An arginine on one helix of the target, a DUF3307 domain-containing protein from Bacillota, meets both chains of an antibody Fv: the heavy chain rests hydrophobic side chains against it, and the light chain offers it an aspartate. Every structure and outcome here is a computer prediction, not a measurement.

Target: MSNFDILLLAHLVGDYLFQTNWMAVNKVRQWLPLITHSMVYTLTVWVISFLGFHGLPWRACILIFICHIFLDRRNFVFFWSKHVMGLKNGEPSWLHTIADQTFHIIVLALALLV

Starting design: VH: QVQLVQSGAEVKKPGASVKVSCKASGYTFTNSIINWMRQAPGQGLEWMGWIIPNSGSTTYADKFQGRVTFTLDTSISTAYMELSRLRSDDTAVYYCARLPVQRHYPYLTFDIWGQGTLVTVSS VL: DVVMTQSPLSLPVTLGQPASISCRSSQSPPLPFDSLNLHWYLQKPGQSPQLLIYLLSDRASGVPDRFSGSGSGTDFTLKISRVEAEDVGVYYCMQALDEIDTFGQGTKLEIK

Predicted complex (target, then binder):
């Protein structure tokens, strides 16, 4: 398995398996659940990277943490979905989800380059 | 049919308390944030705060801090707003509104409003 | 605290003519793209408020395309290209920032 394959698994663990309903619902309006989720996610990614390959450097972990907060505030993803992808009210919700997840995965790819 | 149904009109004396109910139906109550607003006669909308049914977390507008309390009964999908130490200028129509929330789905605004509850405070 | 200031507060309009309502926030948004958290509501006479425009410029379900929203920074605008009789009511902007929702004073649109 490549280092990116390991990070992709880590993403799924951190963003789906370790995101509690408290985090998912409350992060919409509150900073504390958003930061908590982003910390759990970043720690999960680092632990899995350590177990799978020599771990990510601290620079990569900072990138992941900050970008995860930025993306999970959703305003940028809404902007992209609307103005670049052209998604409108009534478009399938799974396209918005895929757009969001694609940005998170891009951040992980960038994390391997720092 | 997603809807919010509020309790009926109330008449109260100054110094009393009022508790308005907001019953949700047609959706999963804990996948939302319930907001409370009021509108005095002839005036605009004023935000009072919100409660998150998932956790019970609340935020109150500064103007109402210390006089308003939001509570829940999740077993009957109902939110409550209690305003204490009523004054005549608390006479208003009180609204609940939902902000829907789903994992990985981007809702950020109130899509469904209750019908309103008139609270009259008079001597 | 954020203050949302609407202008005008009263807007008499002739049927079929355009209308424009402005909304100004007292504070710049703290993060990039936070200005998207600006929404417009319409309260028709005798009714609860209803969502008109969300995320600055997106029309709610069932809202005709003669309604448009725009803006950036602290200055926002709702436009109606051709006013119809059903458009009568009070228009509110609302900004959601820092866990707080703030309404403007309202703009009453009436037919001359």
């Amino acid at each position: 398995m490549s280092n990116f394959d390991i990070l992709l698994l880590a993403h799924l663990v951190g963003d789906y398996l370790f995101q509690t309903n408290w985090m998912a619902v409350n992060k919409v309006r509150q900073w504390l659940p958003l930061i908590t989720h982003s910390m759990v996610y970043t720690l999960t990614v680092w632990v899995i990277s350590f177990l799978g390959f020599h771990g990510l450097p601290w620079r990569a972990c900072i990138l992941i943490f900050i970008c995860h907060i930025f993306l999970d505030r959703r305003n940028f993803v809404f902007f992209w979905s609307k103005h670049v992808m052209g998604l409108k009210n009534g478009e399938p919700s799974w396209l918005h989800t895929i757009a969001d997840q694609t940005f998170h995965i891009i951040v992980l790819a960038l994390a391997l380059l720092v | 049919q997603v809807q919010l149904v509020q309790s009926g009109a109330e008449v109260k004396k100054p110094g009393a308390s009022v508790k308005v109910s907001c019953k949700a139906s047609g959706y999963t109550f804990t996948n939302s944030i319930i907001n409370w607003m009021r509108q005095a006669p002839g005036q605009g909308l004023e935000w009072m705060g919100w409660i998150i049914p998932n956790s019970g977390s609340t935020t109150y507008a500064d103007k109402f801090q210390g006089r308003v309390t939001f509570t829940l009964d999740t077993s009957i999908s109902t939110a409550y707003m209690e305003l204490s130490r009523l004054r005549s200028d608390d006479t208003a129509v009180y609204y609940c509104a939902r902000l829907p929330v789903q994992r990985h789905y981007p809702y950020l605004t109130f899509d469904i409003w209750g019908q309103g509850t008139l609270v009259t405070v008079s001597s | 605290d954020v203050v949302m200031t609407q202008s005008p507060l009263s807007l008499p309009v002739t049927l079929g003519q355009p209308a424009s309502i402005s909304c100004r926030s007292s504070q710049s948004p703290p993060l990039p793209f936070d200005s998207l958290n600006l929404h417009w509501y319409l309260q028709k006479p005798g009714q609860s408020p209803q969502l008109l425009i969300y995320l600055l410029s997106d029309r709610a379900s069932g809202v005709p395309d003669r309604f448009s929203g725009s803006g950036s920074g602290t200055d926002f605008t709702l436009k109606i290209s051709r006013v119809e009789a059903e458009d009568v009511g009070v228009y509110y902007c609302m900004q959601a920032l820092d866990e707080i929702d703030t309404f403007g004073q309202g703009t009453k649109l009436e037919i001359k």

That arginine is R29. Binder residues are marked heavy or light, unmarked residues belong to the target, and numbering runs sequentially along each chain. The baseline is the best design so far.

Up, down or flat: where does predicted binding go with light R59->S and light D98->Y?

Result: Up, and both mutations join the baseline. In CDR-L3, the aspartate only grazes W31. The tyrosine lies against V28, R29, Q30, W31 and R73, hydrogen-bonds to the backbone of K27 and Q30, and bonds to R29 through its own backbone. In CDR-L2, light S59 makes a backbone hydrogen bond to N89, which the arginine hardly reaches. The ring seems to fill unused space, though this variant cannot divide the credit.

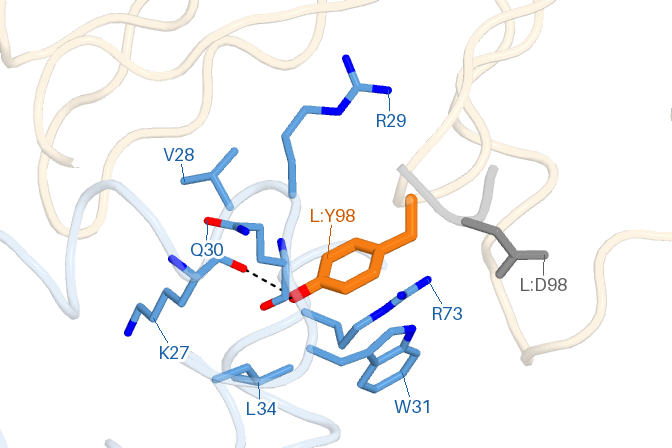
Light D98->Y, with the old side chain gray, the new one orange, and target K27 to W31, L34 and R73 blue. Here and below, any dashes link polar atoms that lie close in one sampled model; the discussion ignores those that don't recur across predictions.

Is a variant with heavy S55->T and light L31->Q a tighter or a looser binder in the model?

Result: Far looser, as modelled, so the baseline stands. In CDR-H2, threonine keeps the serine's hydrogen bond to N26 and adds contact with W22. In CDR-L1, glutamine trades the leucine's contact with W31 for a hydrogen bond to R73. Taking a nonpolar partner from the tryptophan may be costly, but either mutation could be responsible.

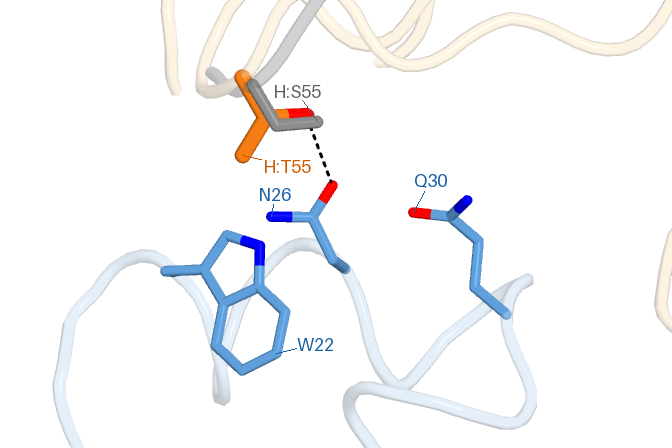
Heavy S55->T beside target W22, N26 and Q30.

Would one expect light F33->N with light S59->N to bind less well than the baseline?

Result: Yes, weaker binding is expected, and neither is kept. The CDR-L1 phenylalanine nestles among F70, N75, F76 and F79, whereas asparagine holds only N75, bonding to its backbone. Light N59 loses the serine's backbone bond to N89. A small amide is probably a poor match for the aromatic cluster, although both losses may count.

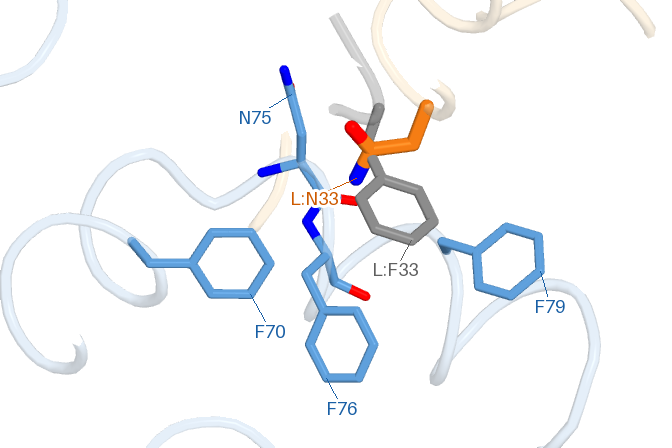
Light F33->N among target F70, N75, F76 and F79.

Is light S57->D predicted to leave the target bound more firmly than the baseline does?

Result: No, about as firmly, by prediction, and the serine stays. Its hydrogen bond from CDR-L2 to K82 becomes a salt bridge, while heavy Y105 loses G90 and light Y54 loses its bond to the N89 backbone. Those losses may offset whatever the charge pair brings.

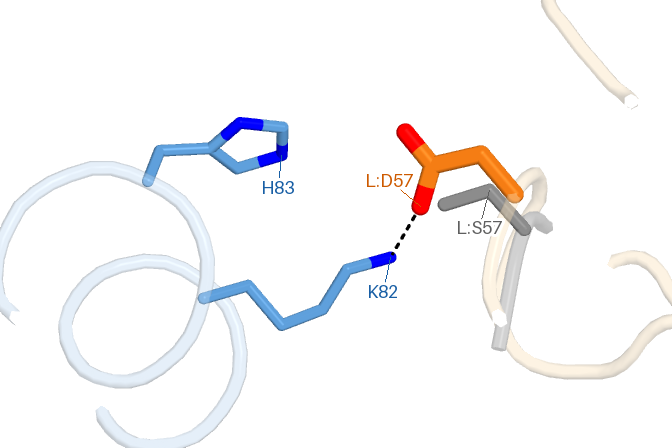
Light S57->D near target K82 and H83.

Does predicted binding rise, fall or stay flat when heavy W50->Y accompanies light S57->D?

Result: It stays about flat, and the baseline is unchanged. The CDR-H2 tryptophan covers R29 and Q30, the smaller tyrosine only R29. Light D57 again pairs with K82. An aromatic face against the arginine may be most of what this heavy position needs.

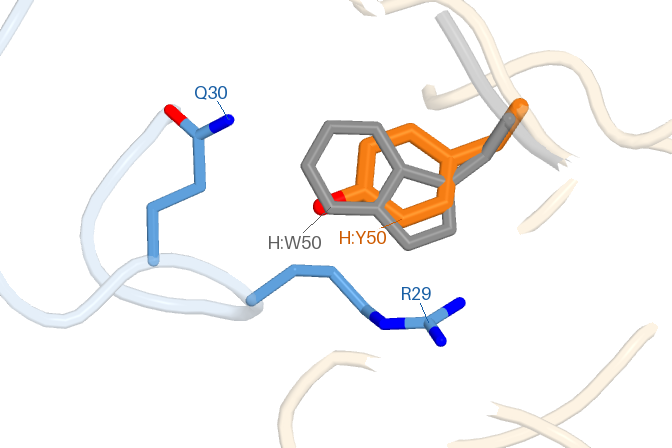
Heavy W50->Y with target R29 and Q30.

Relative to the baseline, is heavy S57->D modelled as tighter or looser?

Result: Looser, in the prediction, so it is dropped. This CDR-H2 serine merely brushes N26 and Q30, and aspartate does the same while also skimming W22. Its own contacts do not explain the decline. Farther off, amid other shifts, light Y54 and light S59 lose their bonds to N89.

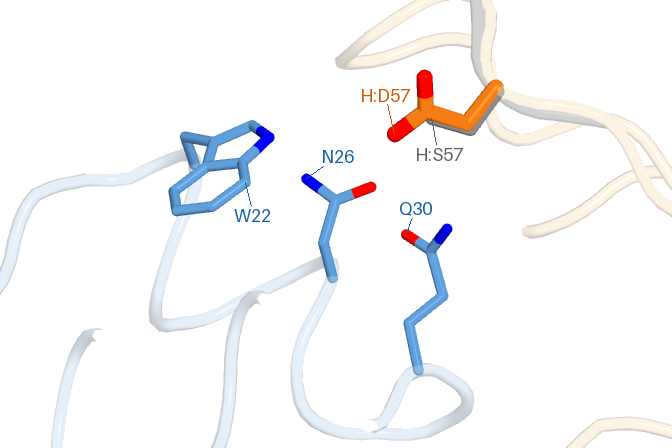
Heavy S57->D near target W22, N26 and Q30.

Is weaker binding predicted for heavy H104->Y?

Result: No, comparable binding is predicted, and the histidine remains. From CDR-H3 it touches Y16 and T97, with backbone hydrogen bonds to R74 and T97. Tyrosine retains only the Y16 contact, which suggests that either ring can serve and that those bonds are not decisive.

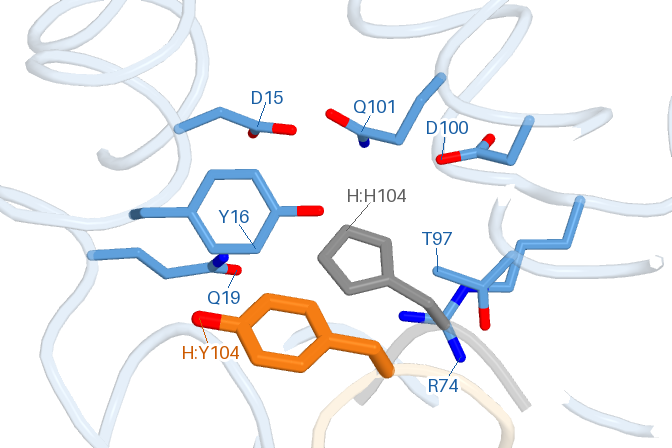
Heavy H104->Y with target residues including Y16, R74 and T97.

Is the target expected to be held more firmly after heavy P106->L?

Result: No, the modelled hold is much the same, and the baseline stands. This CDR-H3 proline sits against F78 and H96, while leucine reaches only H96. Neither the proline's rigidity nor its contact with F78 appears essential.

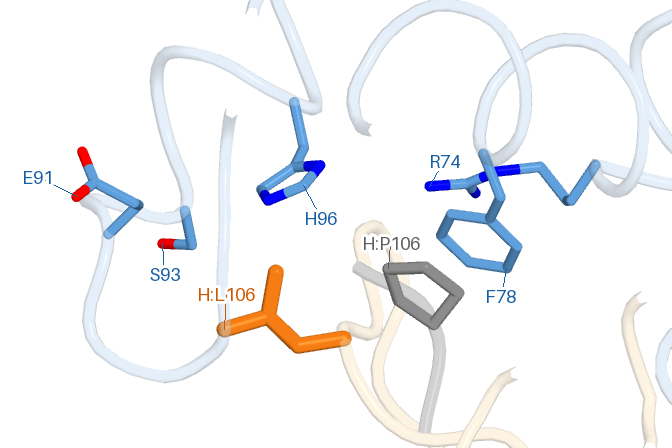
Heavy P106->L with target R74, F78, E91, S93 and H96.

Up, down or flat: how do heavy P106->Y and light I100->T affect predicted binding?

Result: Up, and both enter the baseline. Where proline meets F78 and H96, tyrosine leans on V28 and R74 and hydrogen-bonds to the D72 backbone. In CDR-L3, light T100 makes a backbone hydrogen bond to R29, which the isoleucine scarcely meets. A long ring with a polar tip plausibly reaches partners that leucine cannot, but the threonine may share the credit.

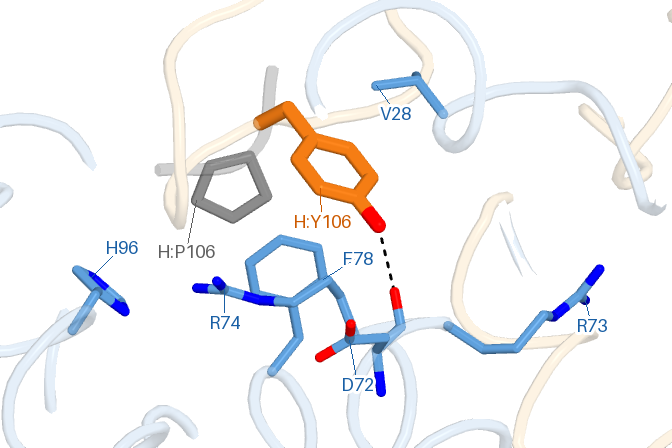
Heavy P106->Y with target V28, D72, R73, R74, F78 and H96.

Are heavy I52->K and light L55->Y computed to make a tighter or a looser binder?

Result: A much looser one is predicted, and both are discarded. The CDR-H2 isoleucine rests on N26 and Q30. Lysine hydrogen-bonds to both, but heavy W50 loses R29 and heavy N54 loses its bond to N26. In CDR-L2, tyrosine keeps the leucine's contact with F78 without its backbone bond to K82. A positive charge near R29, or the added bulk in the light chain, may unsettle the fit.

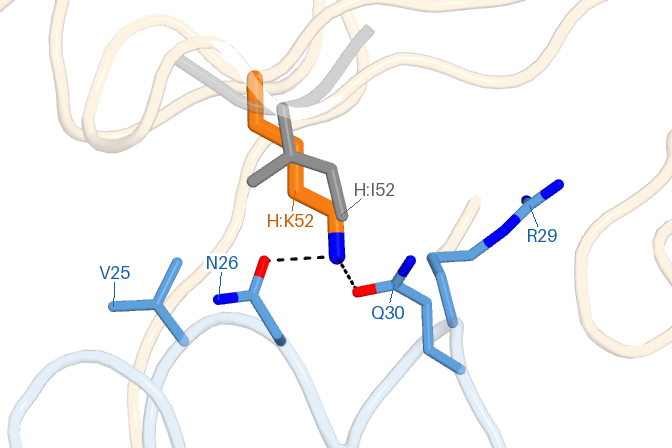
Heavy I52->K beside target V25, N26, R29 and Q30.

Is light Y98->D predicted to bind less well than the baseline?

Result: Yes, weaker binding is predicted, so the tyrosine stays. Aspartate finds no lasting partner, giving up the whole network from K27 to W31 along with R73. Heavy L99 and light L97 also lose R29. Because this reversal comes alone, it shows that the tyrosine itself contributes in the model.

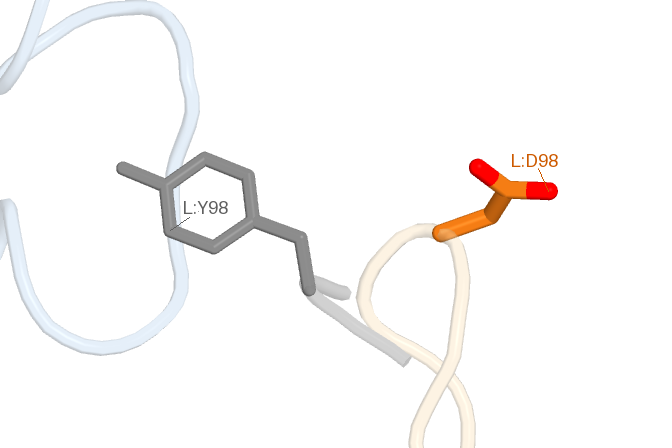
Light Y98->D, with the old binder laid onto the new pose and no target residue near enough to draw.

What about heavy W50->K with light Y98->F: is the target expected to be bound more firmly?

Result: No, less firmly, by prediction, and neither is carried forward. Lysine bonds to the R29 backbone, but replaces the tryptophan's cover over R29 and Q30 with a like charge beside the arginine. Phenylalanine keeps the tyrosine's ring contacts and adds L34, yet has no hydroxyl for the K27 and Q30 backbone. Repulsion, the missing bonds or both could explain the result.

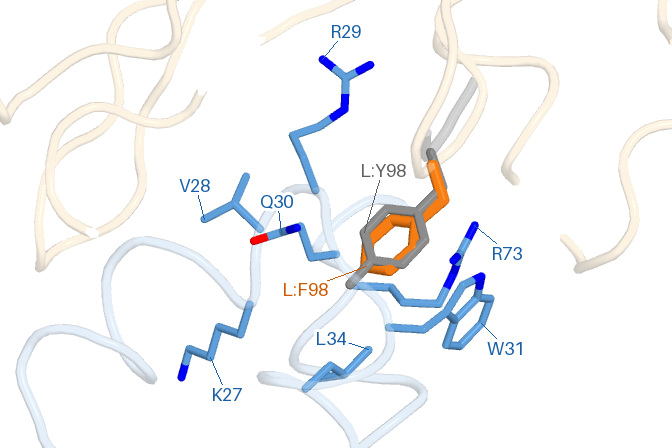
Light Y98->F with target K27 to W31, L34 and R73.

Does light E99->D send predicted binding up or down, or leave it flat?

Result: Essentially flat, and the glutamate is retained. In the baseline this CDR-L3 residue only skirts R29, Q30 and W31, and the shorter aspartate skirts R29 alone. With the charge preserved and so little contact, there is probably little at stake.

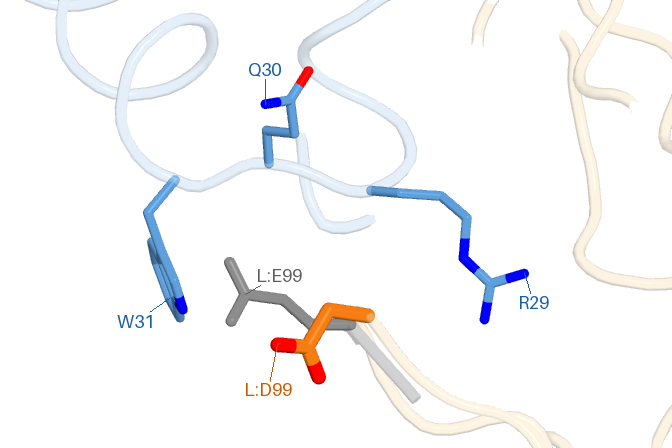
Light E99->D near target R29, Q30 and W31.

Compared with the baseline, is heavy N54->W predicted to be tighter or looser?

Result: Far looser, as computed, so the asparagine stays. In CDR-H2 it touches V25 and hydrogen-bonds to N26, while tryptophan keeps only the V25 contact. Heavy I33 also slips off V28. The position seems to call for a compact polar group, though the lost bond cannot be separated from the added bulk.

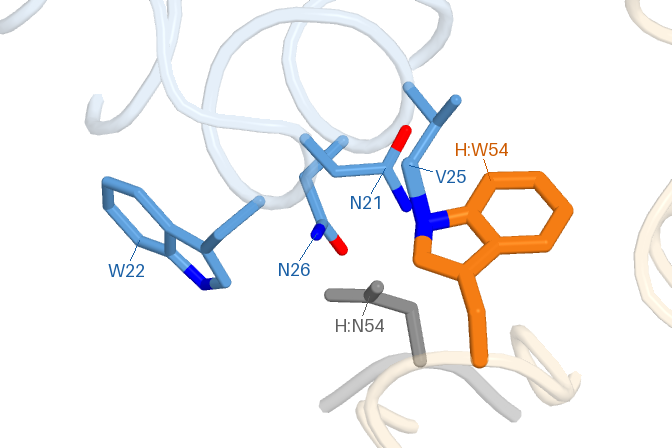
Heavy N54->W with target N21, W22, V25 and N26.

Should heavy Y105->N be expected to bind less well than the baseline?

Result: No, better binding is expected, and it becomes the baseline. The CDR-H3 tyrosine lies on S93 and H96, whereas asparagine only glances off R74 and S93. Elsewhere, light D58 settles against N89 and bonds to its backbone, while heavy L99 leaves R29. The local contacts do not explain the gain; perhaps a smaller side chain lets the light chain seat better.

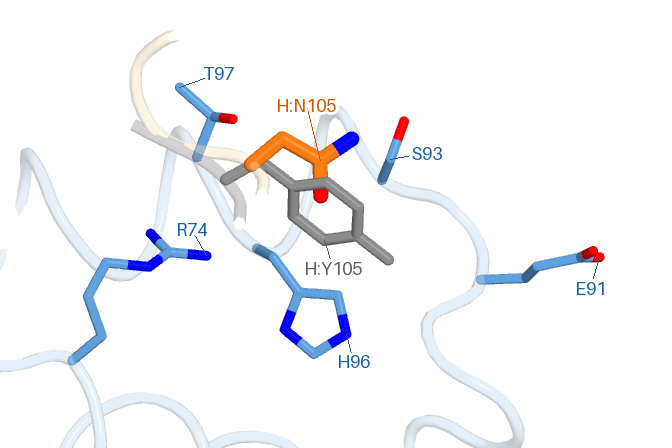
Heavy Y105->N with target R74, E91, S93, H96 and T97.

Are heavy Y106->D and light F33->H predicted to leave the target more firmly bound?

Result: No, much less firmly in the model, and the baseline holds. Aspartate forms a salt bridge with R74 but gives up the tyrosine's contacts with V28 and the D72 backbone. Histidine meets the same F70, N75, F76 and F79 as phenylalanine, yet nearby light L31 loses W31 and light D34 loses its salt bridge with R73. Both mutations put more polar groups where nonpolar contact may matter, and neither can be blamed alone.

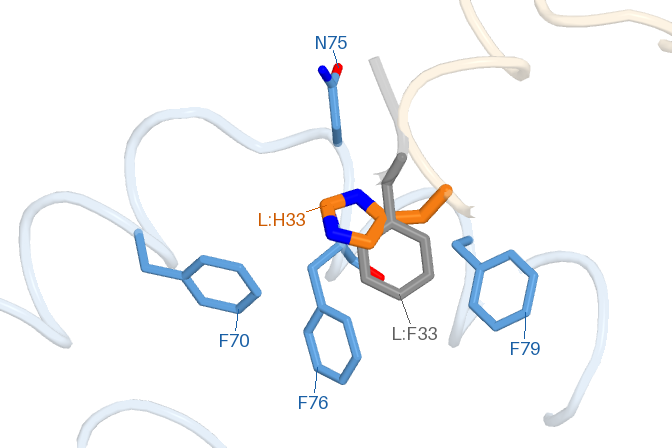
Light F33->H among target F70, N75, F76 and F79.

The best design overall carries heavy Y105->N, heavy P106->Y, light R59->S, light D98->Y and light I100->T. It is predicted to bind far better than the start, and its interface is modelled with confidence.

Final design: VH: QVQLVQSGAEVKKPGASVKVSCKASGYTFTNSIINWMRQAPGQGLEWMGWIIPNSGSTTYADKFQGRVTFTLDTSISTAYMELSRLRSDDTAVYYCARLPVQRHNYYLTFDIWGQGTLVTVSS VL: DVVMTQSPLSLPVTLGQPASISCRSSQSPPLPFDSLNLHWYLQKPGQSPQLLIYLLSDSASGVPDRFSGSGSGTDFTLKISRVEAEDVGVYYCMQALYETDTFGQGTKLEIK

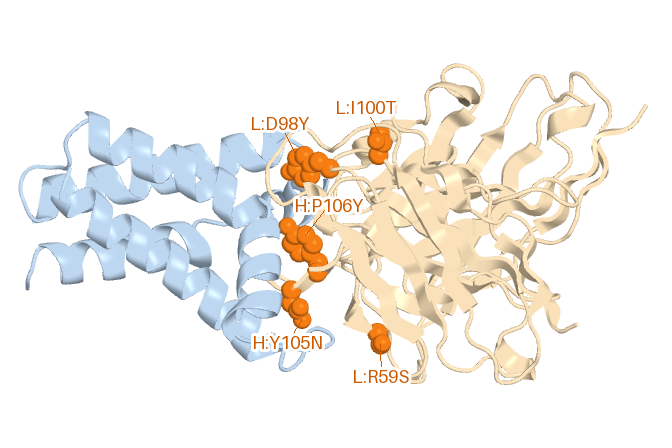
The whole final complex, with the target pale blue, the binder pale orange and the side chains that differ from the start as orange spheres.

What, then, does this target want? The predictions favor surrounding R29 and its neighbors with aromatic rings and hydrogen bonds involving the backbone. Tyrosine at light 98 has the clearest support, offering both a broad face and a hydroxyl. Tyrosine at heavy 106 and threonine at light 100 are favored as a pair. Heavy 50 appears to accept tryptophan or tyrosine against R29, while light D101 supplies the opposite charge.

Around that center, the predictions favor a compact hydrogen-bonding residue at heavy 54 beside N26, and asparagine over tyrosine at heavy 105. Evidence from paired mutations also points to phenylalanine at light 33 among F70, F76 and F79, leucine at light 31 against W31, isoleucine at heavy 52, and serine at light 59 near N89.

They argue against tryptophan at heavy 54, aspartate at heavy 57 or light 98 and, less certainly, lysine near R29 or polar replacements at the nonpolar contacts. A new salt bridge is no guarantee either: neither added charge pair, with K82 or with R74, comes with better predicted binding.